# An antibody Fv against the putative fatty acid-CoA synthetase Faa4p

The target is a putative long chain fatty acid-CoA synthetase, Faa4p, from Actinomycetes, possibly represented here by just one domain.

Target sequence: MVGQCFDIEVTRDADGWAINVPEIGRSTRTTSRAAVELAARECISTWTGIPIGYVAVYVVSEIA

Starting Fv: VH: QVQLKQSGPGLVQPSQSLSITCTVSGFSRSTRFVHWVRQSPGKGLEWLGLIIGSGFNRYSPAFISRLSISEDNSKSQVFFKMNSLQADDTAIYFCARVNGGVPGGAFGYWGQGTSVTVSS VL: DIVMTQSQKFMSTTVGDRVSITCKASQNVDNYFAWYQQKPGQSPKLLIYSASNRYTGVPDRFTGSGSGTDFTLTISNMQSEDLADYFCQQLDPPSGITFGGGTKLEIK

In silico complex, binder last:
């Protein structure tokens, strides 16, 4: 299996960081920027069934 | 504008296989997360499965034993194949894709449908 | 599987009426929920996503409400072009997608 890369859109708001995954129509959140990529990969893995080790993300938009 | 166009046979004999091609065109030609849904008078709308990409697929448990979804990314095409058709597989078969700007994964783009009759 | 129940298979209405179509999920689906309109010979068209948001081009007379298990599509000031079948859909969990049986709006 080849790793799957997903685009993510990241926005800072009052409660932390909002993360949108347009290709699957899902979103998630985390409290720190350092956790954004892991939180996104977890969200994608849960909703797609792809093992997390095969999930990569690319930030296409970041609004802090 | 994104369009999904379907091609494939409309009449199938019992025990034969159904093959439908869904071609994606427009400003987004991605074949990822193309879903397949069928509609029949007796069962309404039924989700059949999706192609995620690069060897990852998901199938409805009811159809997993006889359903195969594959793709040719260079042509922006998704291939649906279902084996061992019987009379109650008579339905309109749709491909559908998530609109990336629509949270929640709702199907913003639908193919025109392929009406399939399984002669008895 | 999550069962989506539209208890009203047919609803009689007239132009100008306010019509409410209901859908009940067998378990909580949060707001991972959509409404579709379908006219004869056509593919379904997305009306409402995330339970309450109108899709592009959908008139203001269409309103989605509810969350969790109980959802409603309301059509205010019913128009003749709104006579169609309406289907609900749940999108949670991601491996299983299920639709309601549909509600057909008819002329009274």
């Amino acid at each position: 299996m080849v790793g799957q890369c997903f685009d993510i859109e990241v926005t800072r708001d009052a409660d932390g960081w909002a993360i949108n995954v347009p290709e699957i129509g899902r979103s998630t959140r985390t409290t720190s920027r350092a956790a954004v990529e892991l939180a996104a990969r977890e969200c994608i893995s849960t909703w797609t069934g792809i093992p997390i080790g095969y999930v990569a993300v690319y930030v296409v938009s970041e609004i802090a | 504008q994104v369009q999904l166009k379907q091609s494939g046979p409309g009449l199938v004999q019992p025990s034969q296989s159904l093959s439908i091609t869904c071609t994606v065109s427009g400003f987004s030609r991605s074949t990822r997360f193309v879903h397949w849904v069928r509609q029949s008078p007796g069962k309404g709308l039924e989700w059949l499965g999706l192609i995620i990409g690069s060897g990852f697929n998901r199938y409805s448990p009811a159809f997993i034993s006889r359903l195969s979804i594959s793709e040719d990314n260079s042509k922006s095409q998704v291939f649906f194949k279902m084996n061992s058709l019987q009379a109650d597989d008579t339905a309109i078969y749709f491909c559908a894709r998530v609109n990336g700007g629509v949270p929640g994964g709702a199907f913003g783009y639908w193919g025109q449908g392929t009406s399939v009759t399984v002669s008895s | 599987d999550i069962v989506m129940t539209q208890s009203q298979k047919f609803m009689s209405t007239t132009v100008g009426d306010r019509v409410s179509i209901t859908c009940k999920a067998s378990q909580n689906v949060d707001n991972y929920f959509a409404w579709y309109q379908q006219k004869p010979g056509q593919s379904p068209k997305l009306l409402i996503y995330s339970a309450s948001n109108r899709y592009t081009g959908v008139p203001d007379r269409f309103t989605g409400s509810g969350s969790g298990t109980d959802f409603t599509l309301t059509i205010s000031n019913m128009q003749s072009e709104d006579l169609a079948d309406y289907f609900c859909q749940q999108l949670d969990p991601p491996s299983g997608i299920t639709f309601g049986g549909g509600t057909k709006l008819e002329i009274k």

The site combines strand residues, including Gln4 to Phe6, Gly25 and Arg26, with helical residues, including Glu23, Ile24, Trp47 and Thr48. Target residues carry no prefix, while H: and L: mark the binder's heavy and light chains, each numbered sequentially. Every complex described is a computed model, and every outcome is a prediction drawn from such models.

1. With tyrosine in place of H:Arg32, alanine in place of H:Gly53 and asparagine in place of H:Val98, the design underperforms the starting Fv in silico. The arginine forms a salt bridge with Glu23, hydrogen-bonds to the Cys5 backbone and lies against Phe6, whereas the other original residues only graze the target. Losing its charge is a plausible cause, but the variant cannot be placed reliably and no mutation is isolated. The start remains the running best.

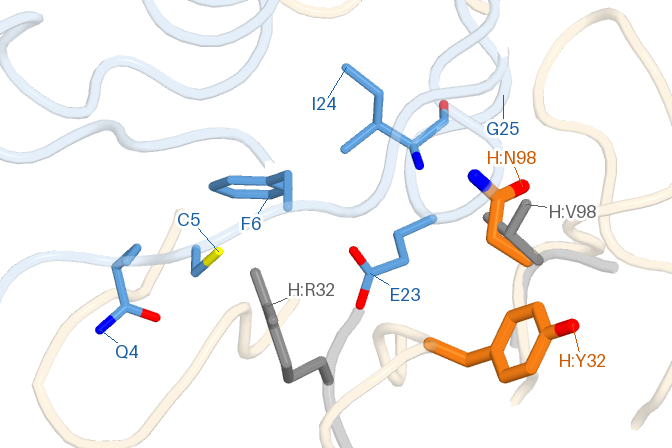
Tyrosine in place of H:Arg32 and asparagine in place of H:Val98, overlaid on the earlier pose near Cys5, Phe6 and Glu23, with old side chains gray, new ones orange and target residues blue. Only one of the repeated predictions is pictured each time, with dashes for its possible hydrogen bonds; the text follows the consensus of the predictions, so the two can differ.

2. Leucine in place of H:Val98, arginine in place of H:Pro103 and glycine in place of L:Asp92 together outperform the running best in silico, and all are kept. Valine only brushes Glu23, but the longer leucine rests against Ile24. The backbone of L:Gly92 hydrogen-bonds to Trp47, which the aspartate hardly reaches, and H:Arg103 trades a faint contact with Gly25 for one with Ser27. The credit cannot be divided among them.

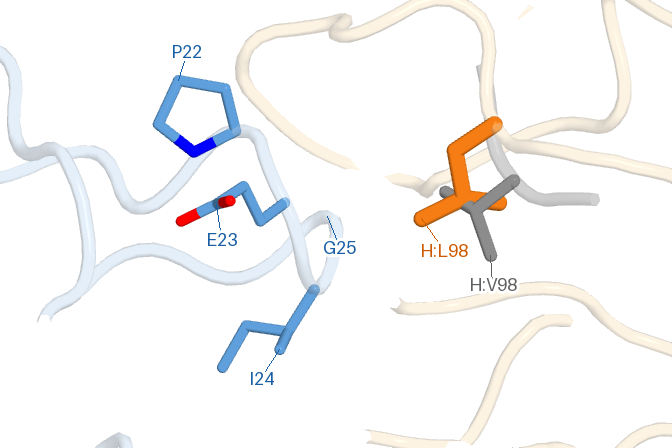
Leucine in place of H:Val98, beside Glu23 and Ile24.

3. Glycine in place of H:Ala106 roughly matches the running best in silico and is not kept. Neither residue engages the target consistently. Elsewhere, backbone hydrogen bonds form to Asn20 and Arg26 as another to Gly25 lapses, with no evident net benefit.

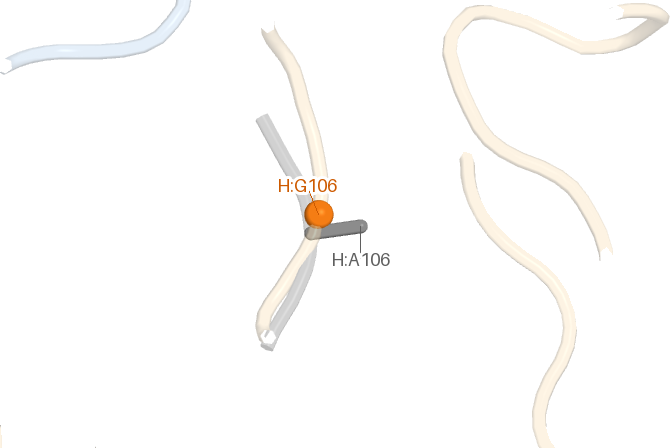
Glycine in place of H:Ala106, with no target residue near enough to draw.

4. The design with glycine in place of H:Ser54 outperforms the running best in silico and succeeds it. Serine's hydrogen bond to Gln4 gives way to a bond between the glycine and Val2 backbones, and nearby H:Phe56 regains contact with target Tyr54. Glycine's flexibility may let the loop settle against the target's amino terminus.

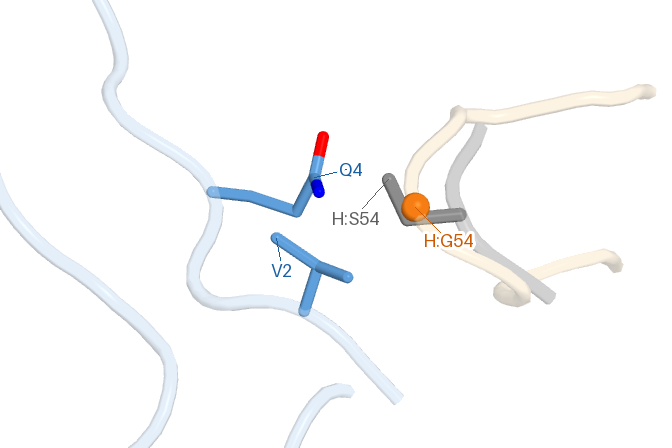
Glycine in place of H:Ser54, beside Val2 and Gln4.

5. Isoleucine in place of H:Phe33 outperforms the running best in silico and is carried forward. The aromatic ring lies against Phe6, Glu23, Ile24 and Thr48, while the smaller isoleucine merely skims Phe6 and Glu23. The contacts do not explain this gain.

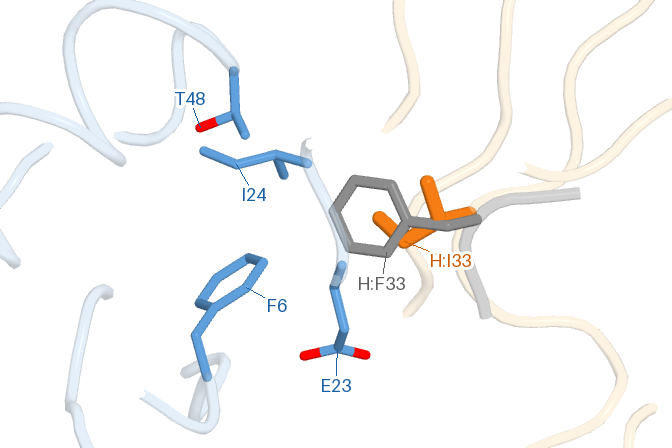
Isoleucine in place of H:Phe33, among Phe6, Glu23, Ile24 and Thr48.

6. With histidine in place of H:Gly100, the design outperforms in silico and becomes the running best. Glycine scarcely reaches Pro22, but the imidazole ring sits against both Pro22 and Glu23. The benefit probably comes from covering helical surface that glycine leaves open.

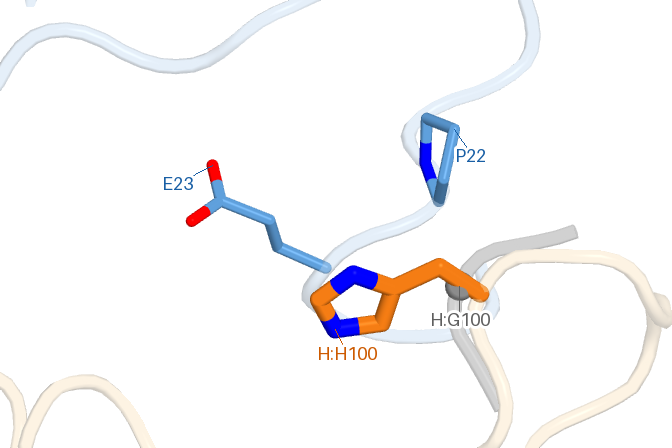
Histidine in place of H:Gly100, beside Pro22 and Glu23.

7. Aspartate in place of H:Leu98 underperforms the running best by a wide margin in silico, so leucine stays. Close packing with Ile24 dwindles to glancing contact with Ile24 and Glu23, and the salt bridge from H:Arg29 to Glu23 disappears. A carboxylate seems poorly suited to a spot flanked by a hydrophobic side chain and another acid.

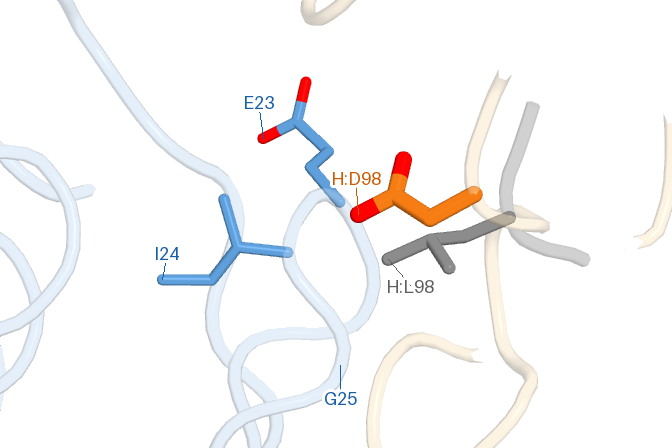
Aspartate in place of H:Leu98, near Glu23, Ile24 and Gly25.

8. Phenylalanine in place of H:Gly54, paired with alanine in place of L:Pro93, outperforms the running best in silico, and both mutations are kept. The new ring leans on Gln4, replacing glycine's backbone bond to Val2. Alanine, like proline, only grazes Trp47, but nearby L:Leu91 now meets that tryptophan. This comparison alone cannot say which mutation matters.

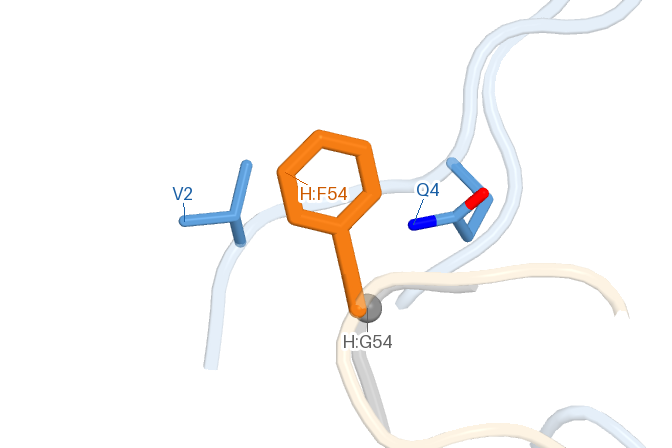
Phenylalanine in place of H:Gly54, beside Val2 and Gln4.

9. With leucine in place of H:Arg103, the design greatly underperforms the running best in silico and is set aside. Both side chains rest against Asn20, so the contacts offer no explanation. Arginine's charge or polarity may suit this position better than a purely hydrophobic group.

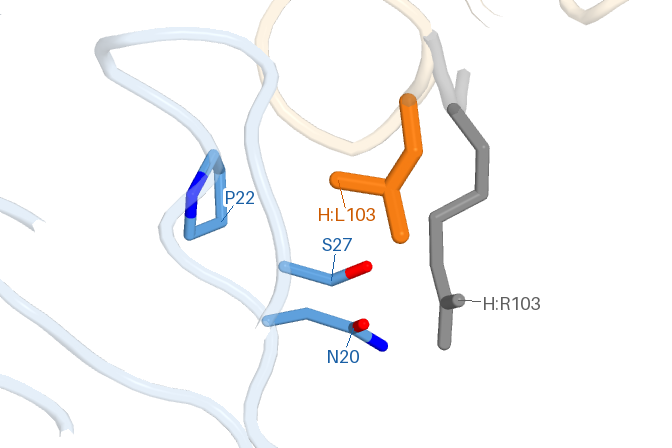
Leucine in place of H:Arg103, near Asn20, Pro22 and Ser27.

10. Valine in place of H:Ile52, tyrosine in place of H:His100 and tryptophan in place of L:Ala93 jointly underperform by far in silico, leaving the running best unchanged. The shorter valine keeps Ile50 but loses Thr48. Tyrosine retains histidine's partners and adds a hydrogen bond to Asp7, and tryptophan presses on Trp47. Meanwhile H:Arg29 loses its bond to the Cys5 backbone. Added contacts evidently do not ensure a gain, though no single mutation can be blamed.

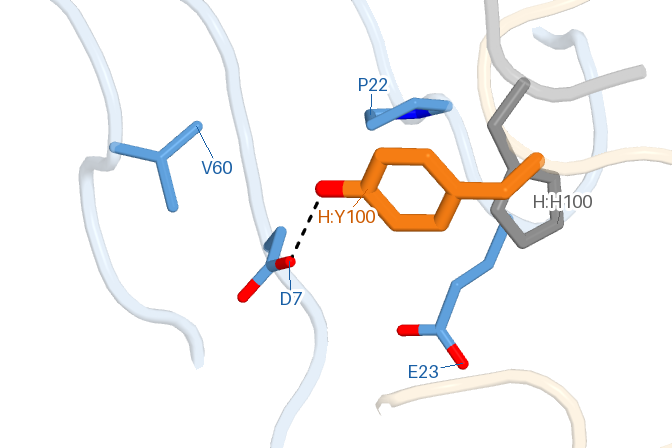
Tyrosine in place of H:His100, near Asp7, Pro22 and Glu23.

11. Tryptophan in place of H:Arg58 heavily underperforms the running best in silico and is dropped. Arginine hydrogen-bonds to the Trp47 backbone, whereas the indole simply lies against that residue. H:Arg32 also loses its hold on Cys5 and Phe6, suggesting that the bulky ring both removes a polar anchor and shifts the wider interface.

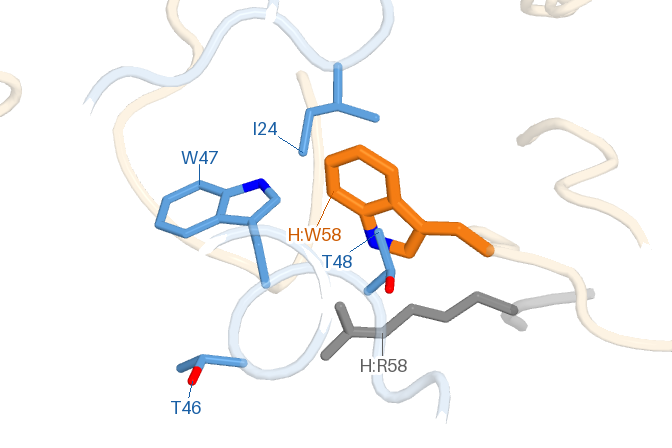
Tryptophan in place of H:Arg58, near Thr46, Trp47 and Thr48.

12. A design with serine in place of H:Arg58 and phenylalanine in place of H:Gly105 severely underperforms the running best in silico, and neither mutation is kept. Serine appears too short to reach the Trp47 backbone. Phenylalanine covers Gly25 and Arg26 but lacks glycine's main-chain bond to Gly25. Either lost hydrogen bond could contribute.

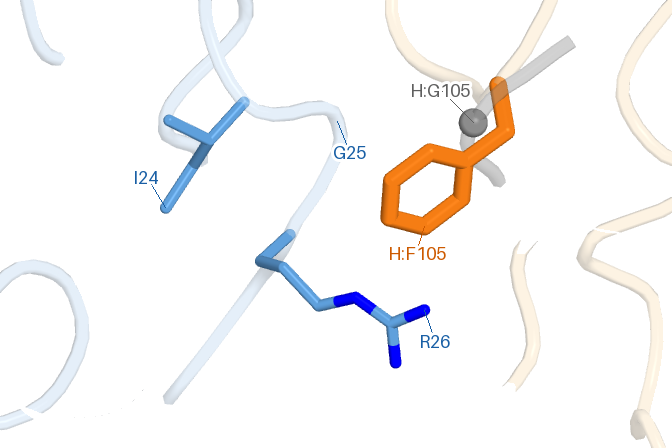
Phenylalanine in place of H:Gly105, beside Ile24, Gly25 and Arg26.

13. Combining isoleucine in place of H:Phe54, asparagine in place of H:Phe56 and proline in place of H:Arg103 gives a design that underperforms in silico, so the running best stands. Isoleucine loses Gln4, while proline still meets Asn20. The H:Phe56 ring nestles among Met1, Gln4, Ile50 and Tyr54, a largely hydrophobic patch that asparagine hardly engages. That loss is a reasonable suspect, but it is not tested alone.

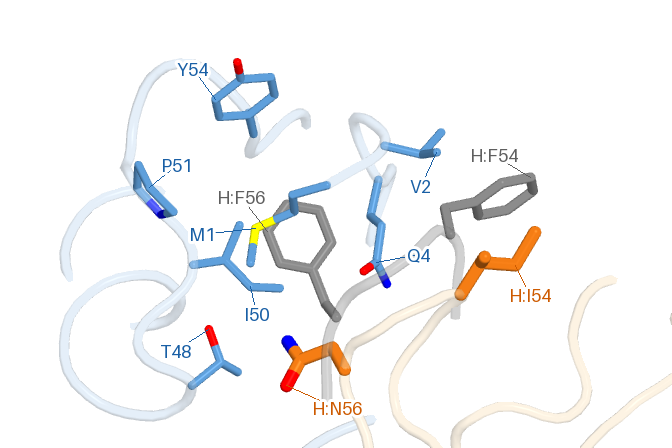
Asparagine in place of H:Phe56 and isoleucine in place of H:Phe54, near Met1, Gln4, Ile50 and Tyr54.

14. Glycine in place of H:Phe54 performs about level with the running best in silico, and phenylalanine stays. Ring contact with Gln4 is lost, but the backbone bond to Val2 returns and H:Arg32 hydrogen-bonds to Gln4. The two arrangements seem interchangeable, which points to L:Ala93 as the likelier source of the gain in design 8.

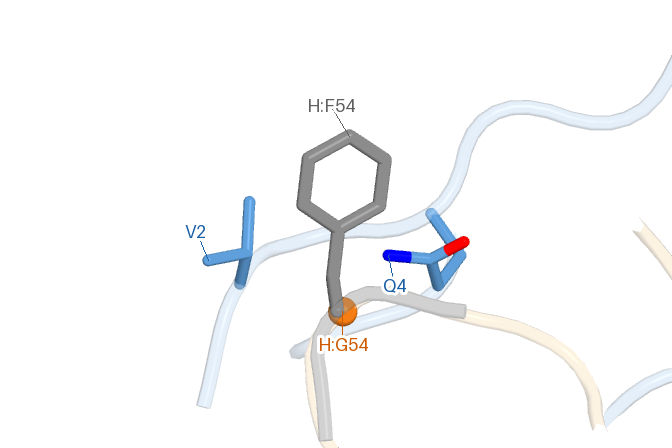
Glycine in place of H:Phe54, beside Val2 and Gln4.

15. Valine in place of L:Tyr32 underperforms the running best by a large margin in silico and is not kept. Tyrosine lies along Arg26 and hydrogen-bonds to the Ser27 backbone. Valine has neither ring nor hydroxyl and presumably supplies neither interaction, although the variant's placement is too uncertain to confirm this.

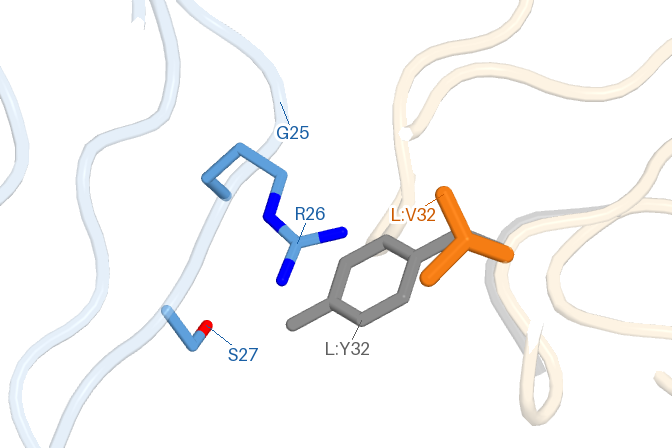
Valine in place of L:Tyr32, overlaid on the earlier pose near Gly25, Arg26 and Ser27.

Design 8 is the best overall. It far outperforms the starting Fv in silico, and its interface is modelled with confidence.

Final Fv: VH: QVQLKQSGPGLVQPSQSLSITCTVSGFSRSTRIVHWVRQSPGKGLEWLGLIIGFGFNRYSPAFISRLSISEDNSKSQVFFKMNSLQADDTAIYFCARLNHGVRGGAFGYWGQGTSVTVSS VL: DIVMTQSQKFMSTTVGDRVSITCKASQNVDNYFAWYQQKPGQSPKLLIYSASNRYTGVPDRFTGSGSGTDFTLTISNMQSEDLADYFCQQLGAPSGITFGGGTKLEIK

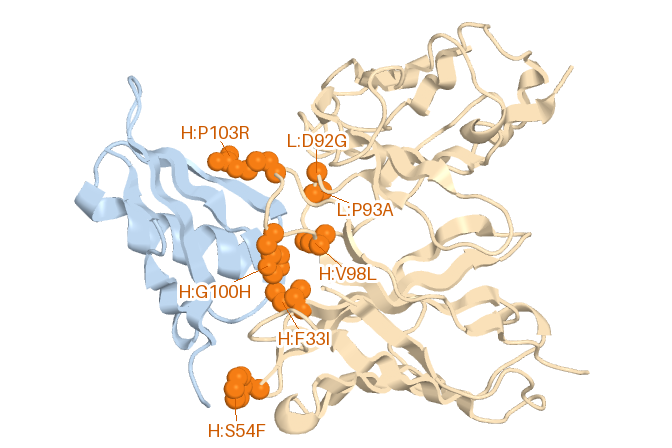
The final complex, with the target pale blue, the binder pale orange and side chains that differ from the start as orange spheres.

The predictions favor a binder that meets the target's charge and exposed backbone with polar partners. H:Arg29 and H:Arg32 pair with Glu23 and bond to the Cys5 backbone, H:Arg58 reaches the Trp47 backbone, and H:Gly105 joins Gly25 main chain to main chain. L:Tyr32 provides a ring for Arg26 and a hydrogen bond for Ser27. Beside Asn20, H:Arg103 is strongly preferred to leucine.

Around these anchors, the models favor fitted packing: hydrophobic H:Leu98 on Ile24, the H:His100 ring on Pro22 and Glu23, H:Ile52 and H:Phe56 around Ile50, and L:Leu91 and L:Pro94 on Trp47. H:Ile33 is preferred to the larger phenylalanine, while glycine serves about as well as H:Phe54. The predictions argue against placing an acid beside Glu23 and Ile24, shrinking L:Tyr32 to valine, or exchanging the interface arginines for hydrophobic bulk.